# Designing a minibinder against amidophosphoribosyltransferase

The target is amidophosphoribosyltransferase from Pasteurellaceae.

Target sequence: MFSHFFQFSCVHCKRTIHLGRNGLCSRCQKKVKTFPYCGRCGSPLQHYAMGCGHCLRNEPAWDRIVIIGHYLEPLSSLIHRFKFQKQFWLDRSLSRLLYLAVREARRTHGLPLPQAIIPVPLYHFRQWQRGYNQADLLANWLSRWCDVPNCHHVVKRIKHTHTQRGLTAKDRRYNLKNAFTVNTKKSFPYERVALVDDVITTGSTLAEIAKQLRKLGVKEIQVWGLARA

Starting binder sequence: SNLTKEEKAEIAISILAKLLGMSDEEFKEWLARVLAKLSPFQKEVLKNMMFNLVEVYIEEGEEGVDEDDVEAVRDYMENALQ

Folding the sequences together gives this model.
Amino acid sequence: MFSHFFQFSCVHCKRTIHLGRNGLCSRCQKKVKTFPYCGRCGSPLQHYAMGCGHCLRNEPAWDRIVIIGHYLEPLSSLIHRFKFQKQFWLDRSLSRLLYLAVREARRTHGLPLPQAIIPVPLYHFRQWQRGYNQADLLANWLSRWCDVPNCHHVVKRIKHTHTQRGLTAKDRRYNLKNAFTVNTKKSFPYERVALVDDVITTGSTLAEIAKQLRKLGVKEIQVWGLARA
Amino acid sequence: SNLTKEEKAEIAISILAKLLGMSDEEFKEWLARVLAKLSPFQKEVLKNMMFNLVEVYIEEGEEGVDEDDVEAVRDYMENALQ
């Protein structure tokens, strides 16, 4: 009997859901805790603003940030399962949450629609299979819903050789500074782009990518992330 | 919608069979053989791959369905029977 196999359920609470939804039931979606944050750097604030004291001390290399909410349940569990437990099918549910956050930022905070979406390859100490980048999975859904191209080939991770044994931690950090490259063999036609990443920590990788994109003539760089750690 | 579990399953089967280029009965027979071979985790992977196709078809029609995603389902099912 195939009715059990095709019984679709909420990815968090496992209750049955209707076809045509994002895999997360409305009850669990309402449990995702949002917060006001700095629209430039993502720092928590009492009210949304386009800058904060942290931005003045450490100006981000990007212009705008969008995040879903706090790294708390249910969002923290969903991200952990997606990122570390190979539950790649959570891409649609997580992308829907991020898409709704982008729509809210556009409606209430004047976020302009980017001309292109660019996934940031995820750094992992362990190899995961088949060449899928988890950020590219998110970017594909966002590209579809925003009707904006996914430029999945623009940012690539640089592989390192293991011929430099004995390097200090400081030397290894310097060598990892250039872990990504922006691959454009022709002119890059977009002036406004969104970088898609899963969990944003220090933002140093995003800052390096943003600097390279600005050298190509990009004028506005948005960051779209699931959560800020 | 107020569809029964069985009606929802038949809609999903009809959509998938059409996308895979076979009759509903051919698809059911193939899926039954595949499910008999898969682990619980592998069944969950296949279910979610198929769910994504069905959801896209419902939202955007056949034109919205990426042929690479259809081929991924076909490959997964074929590899399960090897």
């Amino acid at each position: 009997m195939f009715s059990h196999f095709f019984q679709f359920s909420c990815v968090h609470c496992k209750r049955t859901i209707h076809l045509g939804r994002n895999g997360l039931c409305s009850r669990c979606q309402k449990k995702v805790k949002t917060f006001p944050y700095c629209g430039r750097c993502g720092s928590p604030l009492q009210h949304y603003a386009m800058g904060c004291g942290h931005c003045l001390r450490n100006e981000p290399a990007w212009d705008r940030i969008v995040i879903i909410g706090h790294y708390l349940e249910p969002l923290s569990s969903l991200i952990h399962r997606f990122k570390f437990q190979k539950q790649f099918w959570l891409d649609r549910s997580l992308s829907r949450l991020l898409y709704l956050a982008v729509r809210e930022a556009r409606r209430t905070h004047g976020l302009p629609l980017p001309q292109a979406i660019i996934p940031v390859p995820l750094y992992h100490f362990r190899q995961w299979q088949r060449g899928y980048n988890q950020a590219d999975l998110l970017a594909n859904w966002l590209s579809r819903w925003c009707d904006v191209p996914n430029c999945h080939h623009v940012v690539k991770r640089i592989k390192h050789t293991h011929t430099q044994r004995g390097l200090t931690a400081k030397d290894r950090r310097y060598n990892l500074k250039n872990a990504f490259t922006v691959n454009t063999k022709k002119s890059f036609p977009y002036e406004r782009v969104a970088l898609v990443d899963d969990v944003i920590t220090t933002g140093s990788t995003l800052a390096e990518i943003a600097k390279q994109l600005r050298k190509l003539g990009v004028k506005e760089i948005q960051v779209w992330g699931l959560a800020r750690a | 919608s107020n569809l029964t579990k069985e009606e929802k399953a038949e809609i999903a089967i009809s959509i998938l069979a059409k996308l895979l280029g076979m009759s509903d009965e051919e698809f059911k027979e193939w899926l039954a053989r595949v499910l008999a071979k898969l682990s619980p985790f592998q069944k969950e992977v296949l279910k979610n791959m198929m769910f994504n196709l069905v959801e896209v078809y419902i939202e955007e029609g056949e034109e919205g369905v990426d042929e690479d995603d259809v081929e991924a389902v076909r490959d997964y099912m074929e590899n399960a029977l090897q």

All the structures and effects described here are computed from models of the binding interface, not measured.

1. What happens when the binder takes the mutation Phe41→Val? Predicted affinity stays about the same as that of the starting design, our baseline. Phe41, on the binder's third helix, rests against the target's Trp89, while the smaller valine keeps no steady contact. That aromatic pairing seems dispensable, perhaps because the binder's Glu44, Val45 and Asn48 also meet Trp89. The baseline stays.

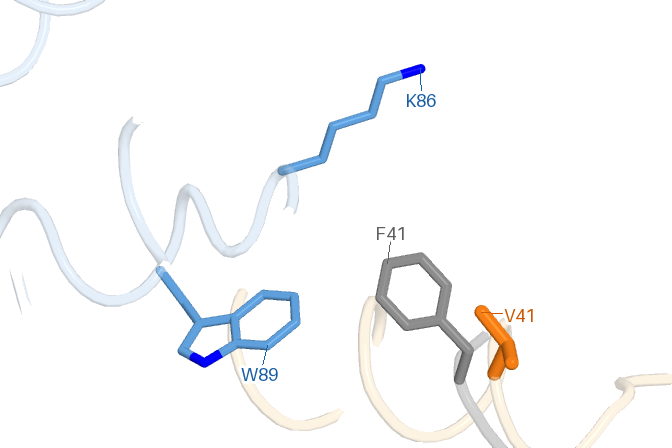
Phe41→Val near the target's Lys86 and Trp89, with the old side chain in gray, the new one in orange and target residues in blue. These views use one predicted model apiece and draw its polar contacts as dashes; some don't hold up in repeat predictions, and the text doesn't count them.

2. How does Leu31→Ile + Phe41→Met fare? Computed binding goes down, and the pair is dropped. In the baseline, Leu31 on the second helix lies against Phe2, Phe5 and Phe6, a hydrophobic cluster in the target's N-terminal loop. The variant cannot be placed reliably, so its contacts are unknown. Isoleucine branches closer to the backbone and may fit that cluster poorly, but the two mutations cannot be separated here.

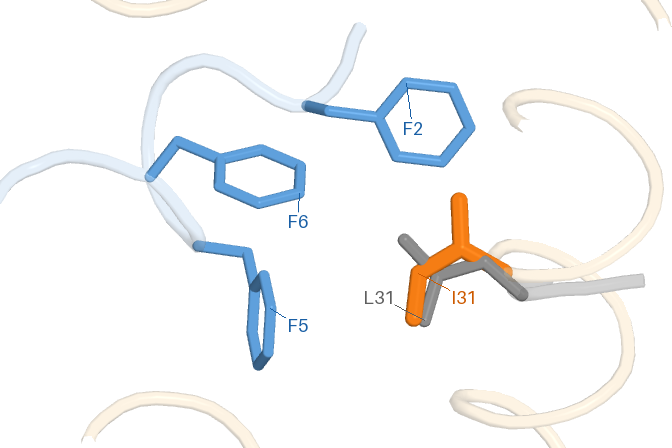
Leu31→Ile beside the target's Phe2, Phe5 and Phe6.

3. What does Glu60→Gln do? It is predicted to be harmless but no help, so the baseline keeps glutamate. Glu60, on the third helix, forms a salt bridge with the target's Arg144, whereas neutral glutamine only grazes the target's Trp145. In the variant, the binder's Asp66 pairs with Arg144 and its Phe51 gains contact with the target's Gly23, which may offset the loss.

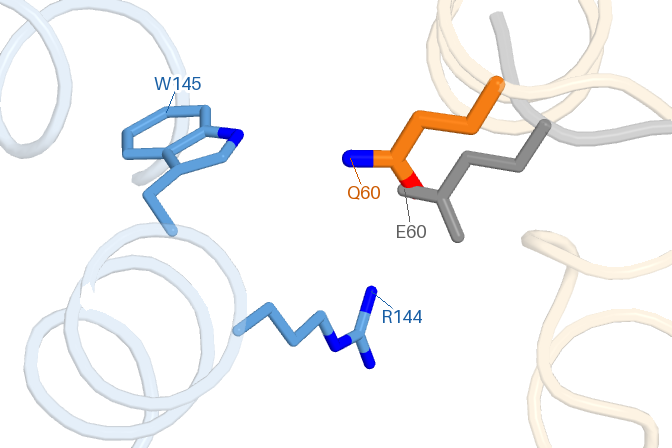
Glu60→Gln with the target's Arg144 and Trp145.

4. What about Lys5→Gly + Leu35→Ile? Computed binding hardly moves, and neither mutation is kept. Lys5, on the binder's first helix, only brushes the target's Ser3 and Gln7, and glycine still brushes Ser3. On the second helix, Ile35 meets the target's Phe2 and Phe5 just as Leu35 does, so the hydrophobic contact survives the change in shape.

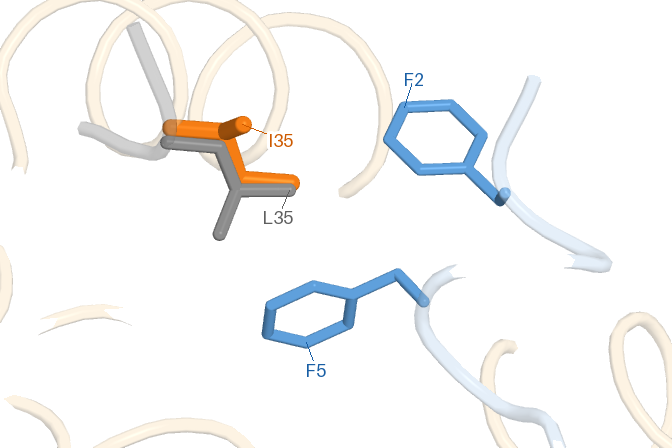
Leu35→Ile next to the target's Phe2 and Phe5.

5. How does the design respond to Lys47→Met? Predicted affinity decreases, and lysine stays. Lys47 sits on the third helix, against the target's Phe5. Methionine offers a similarly long, flexible chain but lacks the charged, hydrogen-bonding tip. The variant has no dependable binding pose to inspect, though the result suggests that hydrophobic contact alone is not enough here.

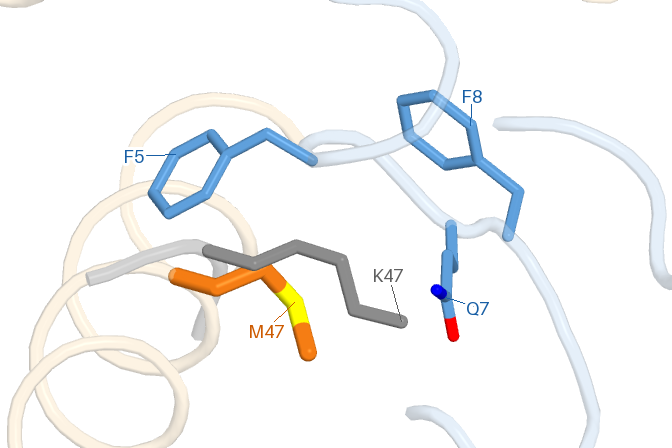
Lys47→Met near the target's Phe5, Gln7 and Phe8.

6. What is the effect of Val56→Leu? This variant comes out behind in the prediction and is set aside. Val56, on the third helix, nestles against Trp141 and Arg144 on a target helix. Leucine is also hydrophobic but reaches farther, so crowding is a plausible cause. Its position on the target is too uncertain to confirm that.

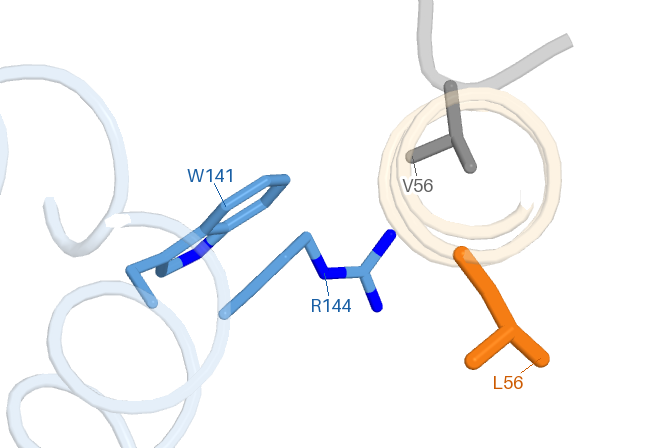
Val56→Leu, overlaid on the baseline's pose, with the target's Trp141 and Arg144.

7. Where does Leu31→Tyr lead? The mutation is predicted to be harmful, so leucine remains. An aromatic ring might seem a natural partner for the target's Phe2, Phe5 and Phe6, but the model no longer settles on a binding arrangement. Tyrosine is bulkier, more rigid and polar at its tip. Together with variant 2, this hints that the cluster prefers leucine's particular shape.

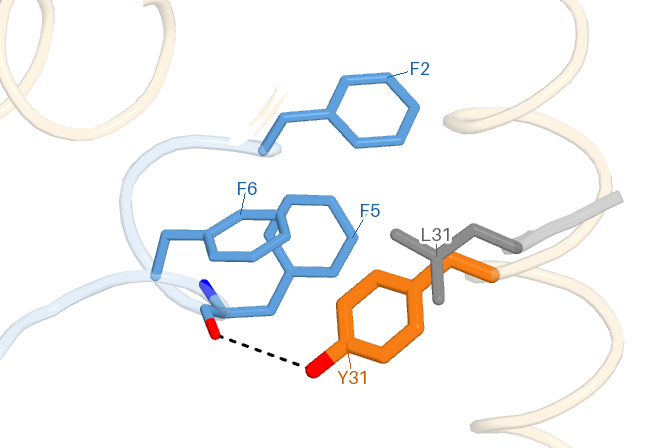
Leu31→Tyr among the target's Phe2, Phe5 and Phe6.

8. What comes of Ala9→Phe + Glu44→Leu? Computed binding falls, and both mutations are discarded. Ala9, on the first helix, sits close against the target's Ser3 and Phe6, while Glu44 leans on the target's Trp89. With no trustworthy pose, the new contacts cannot be read. A phenyl ring may not fit where a methyl group does, though losing the charge at 44 could also matter.

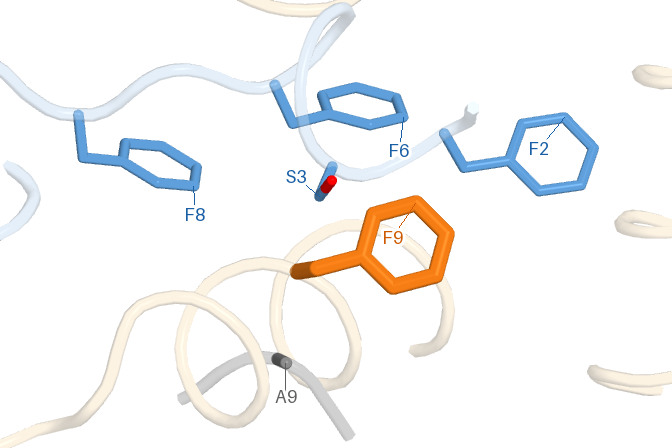
Ala9→Phe with the target's Phe2, Ser3, Phe6 and Phe8.

9. How does Ser1→Tyr + Ala9→Arg compare? It falls behind the baseline in the prediction and is not kept. Ser1, at the binder's tip, makes only glancing contact with the target's His18, while Ala9 is tucked against Ser3 and Phe6. The variant's placement is unreliable. Both large replacements for Ala9 appear in poorer designs, which suggests limited room, although neither is tested alone.

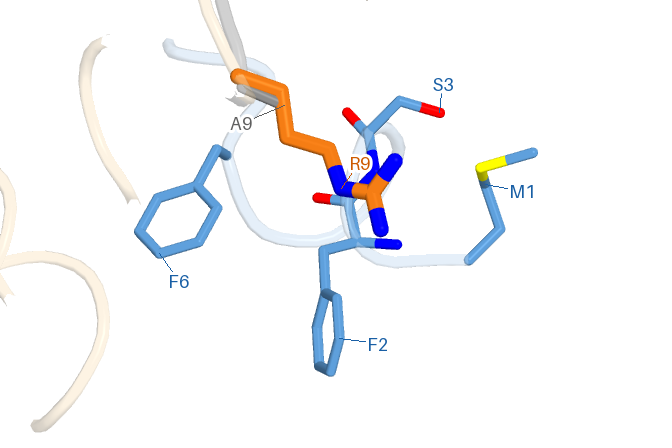
Ala9→Arg, overlaid on the baseline's pose, near the target's Met1, Phe2, Ser3 and Phe6.

10. What happens with Leu31→Ile + Lys47→Met? Predicted affinity decreases, leaving the baseline unchanged. Both original residues touch the target's Phe5, and the variant yields no credible pose. Since Lys47→Met is unfavorable by itself, we learn little about Ile31, except that it does not rescue the methionine.

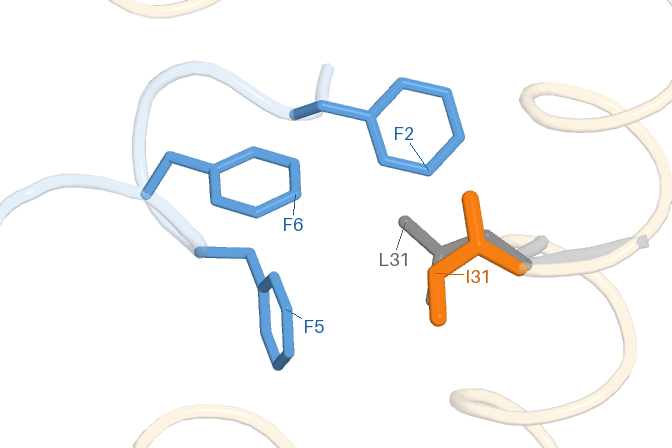
Leu31→Ile, overlaid on the baseline's pose, with the target's Phe2, Phe5 and Phe6.

11. What does Lys28→Glu + Phe51→Val do? Computed binding goes up, and this variant becomes the baseline. Position 28, on the second helix, still touches the target's Phe2 despite its reversed charge, and position 51, on the third, still touches Phe8. The binder's Val54 and Glu55 now also reach Phe8 and its Ile58 meets the target's Gly20, while Glu55 loses its contact with the target's Arg92. A smaller residue at 51 may let the helix settle closer to the loop, but the credit belongs to the pair.

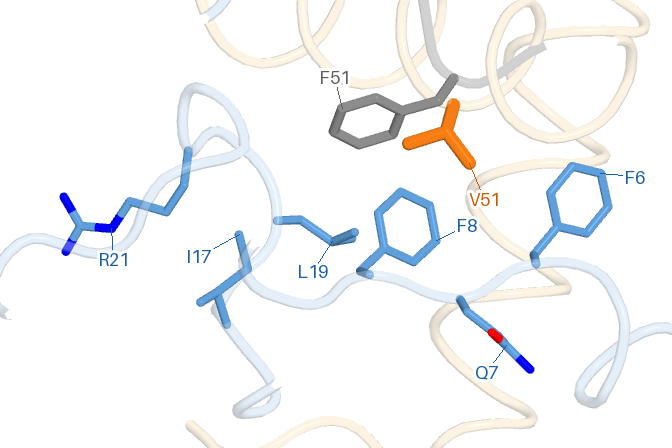
Phe51→Val amid the target's Phe6, Gln7, Phe8, Ile17, Leu19 and Arg21.

12. How does Glu55→Met play out? It is predicted to be helpful and joins the baseline. Glu55, on the third helix, touches the target's Phe8 and Gly20 and hydrogen-bonds to the backbone of Gly20 and Arg21. Methionine gives up those bonds and lies against the target's Phe8, Ile17 and Leu19. A flexible nonpolar chain probably suits this greasy patch better than a carboxylate, which is costly to strip of water.

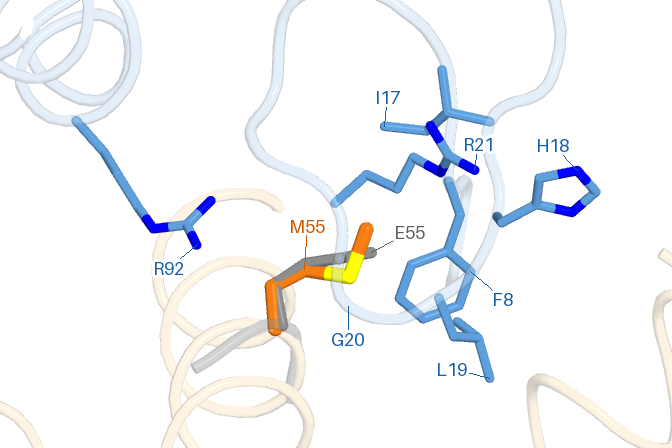
Glu55→Met with the target's Phe8, Ile17, Leu19, Gly20, Arg21 and Arg92.

13. What follows from Lys47→Arg? Predicted affinity increases, so arginine is carried forward. In the current baseline, Lys47 touches the target's Phe5 and Gln7 and hydrogen-bonds to Gln7. Arginine keeps both neighbors but bonds to the backbone of Phe5 instead. Elsewhere, the binder's Asn52 gains a hydrogen bond to the target's Trp89 backbone, and its Met55 reaches Gly20. Given methionine's result in variant 5, position 47 seems to favor a positively charged hydrogen-bond donor.

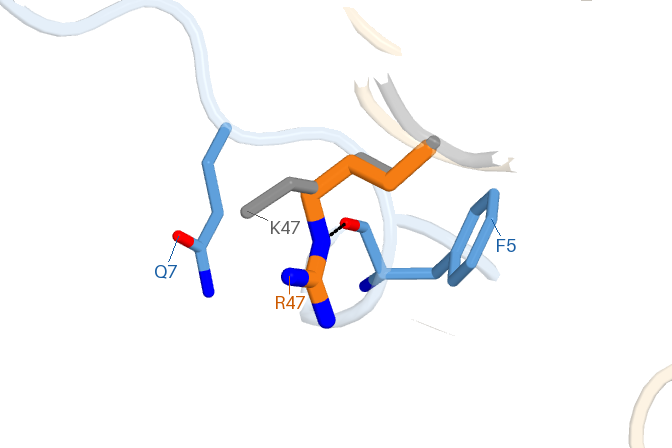
Lys47→Arg beside the target's Phe5 and Gln7.

14. What is the result of Asn52→Tyr + Asp75→Glu? The pair comes out ahead in the prediction and forms the new baseline. Tyr52, on the third helix, trades asparagine's backbone hydrogen bond for contact with the target's Phe88, Trp89 and Asp91, plus hydrogen bonds to Asp91 and Trp141. The binder's Met49, Met50 and Glu59 gain contacts, while its Glu44 leaves Trp89 and its Asp66 loses a salt bridge to Arg144. Position 75, on the fourth helix, has no steady target contact before or after. Tyrosine's ring and hydroxyl offer the likelier explanation, though no variant isolates them.

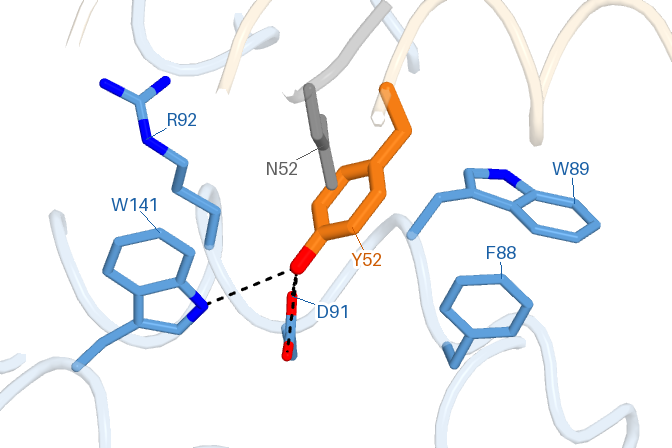
Asn52→Tyr with the target's Phe88, Trp89, Asp91, Arg92 and Trp141.

15. What does Phe41→Ile change? Computed binding is essentially level, and the baseline stands. In this design, neither phenylalanine nor isoleucine at 41 stays in contact with the target. As in variant 1, the position seems to contribute little.

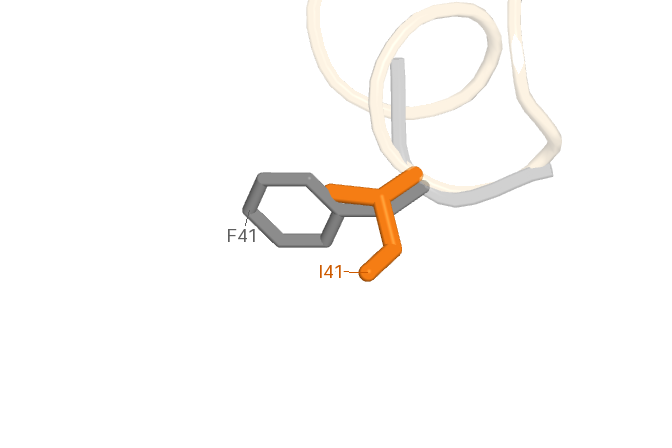
Phe41→Ile, with no target residue close enough to draw.

The best design is variant 14, which carries Lys28→Glu + Lys47→Arg + Phe51→Val + Asn52→Tyr + Glu55→Met + Asp75→Glu. It comes out far ahead of the starting design in the prediction, with a confidently modelled interface.

Final binder sequence: SNLTKEEKAEIAISILAKLLGMSDEEFEEWLARVLAKLSPFQKEVLRNMMVYLVMVYIEEGEEGVDEDDVEAVREYMENALQ

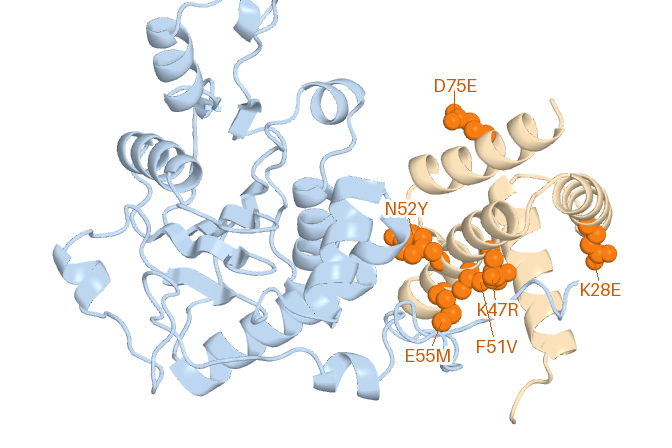
The whole final complex, with the target in pale blue, the binder in pale orange and side chains that differ from the start as orange spheres.

For this target, the predictions favor well-fitted hydrophobic side chains along its N-terminal loop. The binder's Leu31, Leu35 and Met50 meet the cluster of Phe2, Phe5 and Phe6, with isoleucine apparently tolerated at 35. Val51 sits against the target's Phe8, and a flexible nonpolar residue at 55 covers Phe8, Ile17 and Leu19. At 47, arginine's charge and hydrogen bonding are preferred.

On the target's helices, the favored design places tyrosine at 52, pairing a ring against Phe88 and Trp89 with hydrogen bonds to Asp91 and Trp141. A compact Val56 meets Trp141, and Glu60 forms salt bridges with the target's Arg92 and Arg144, although glutamine is tolerated there in the starting design.

The predictions argue against tyrosine at 31, methionine at 47 and leucine at 56. From paired mutations only, they also caution against isoleucine at 31 and large residues at 9. Changing position 41 appears to offer little.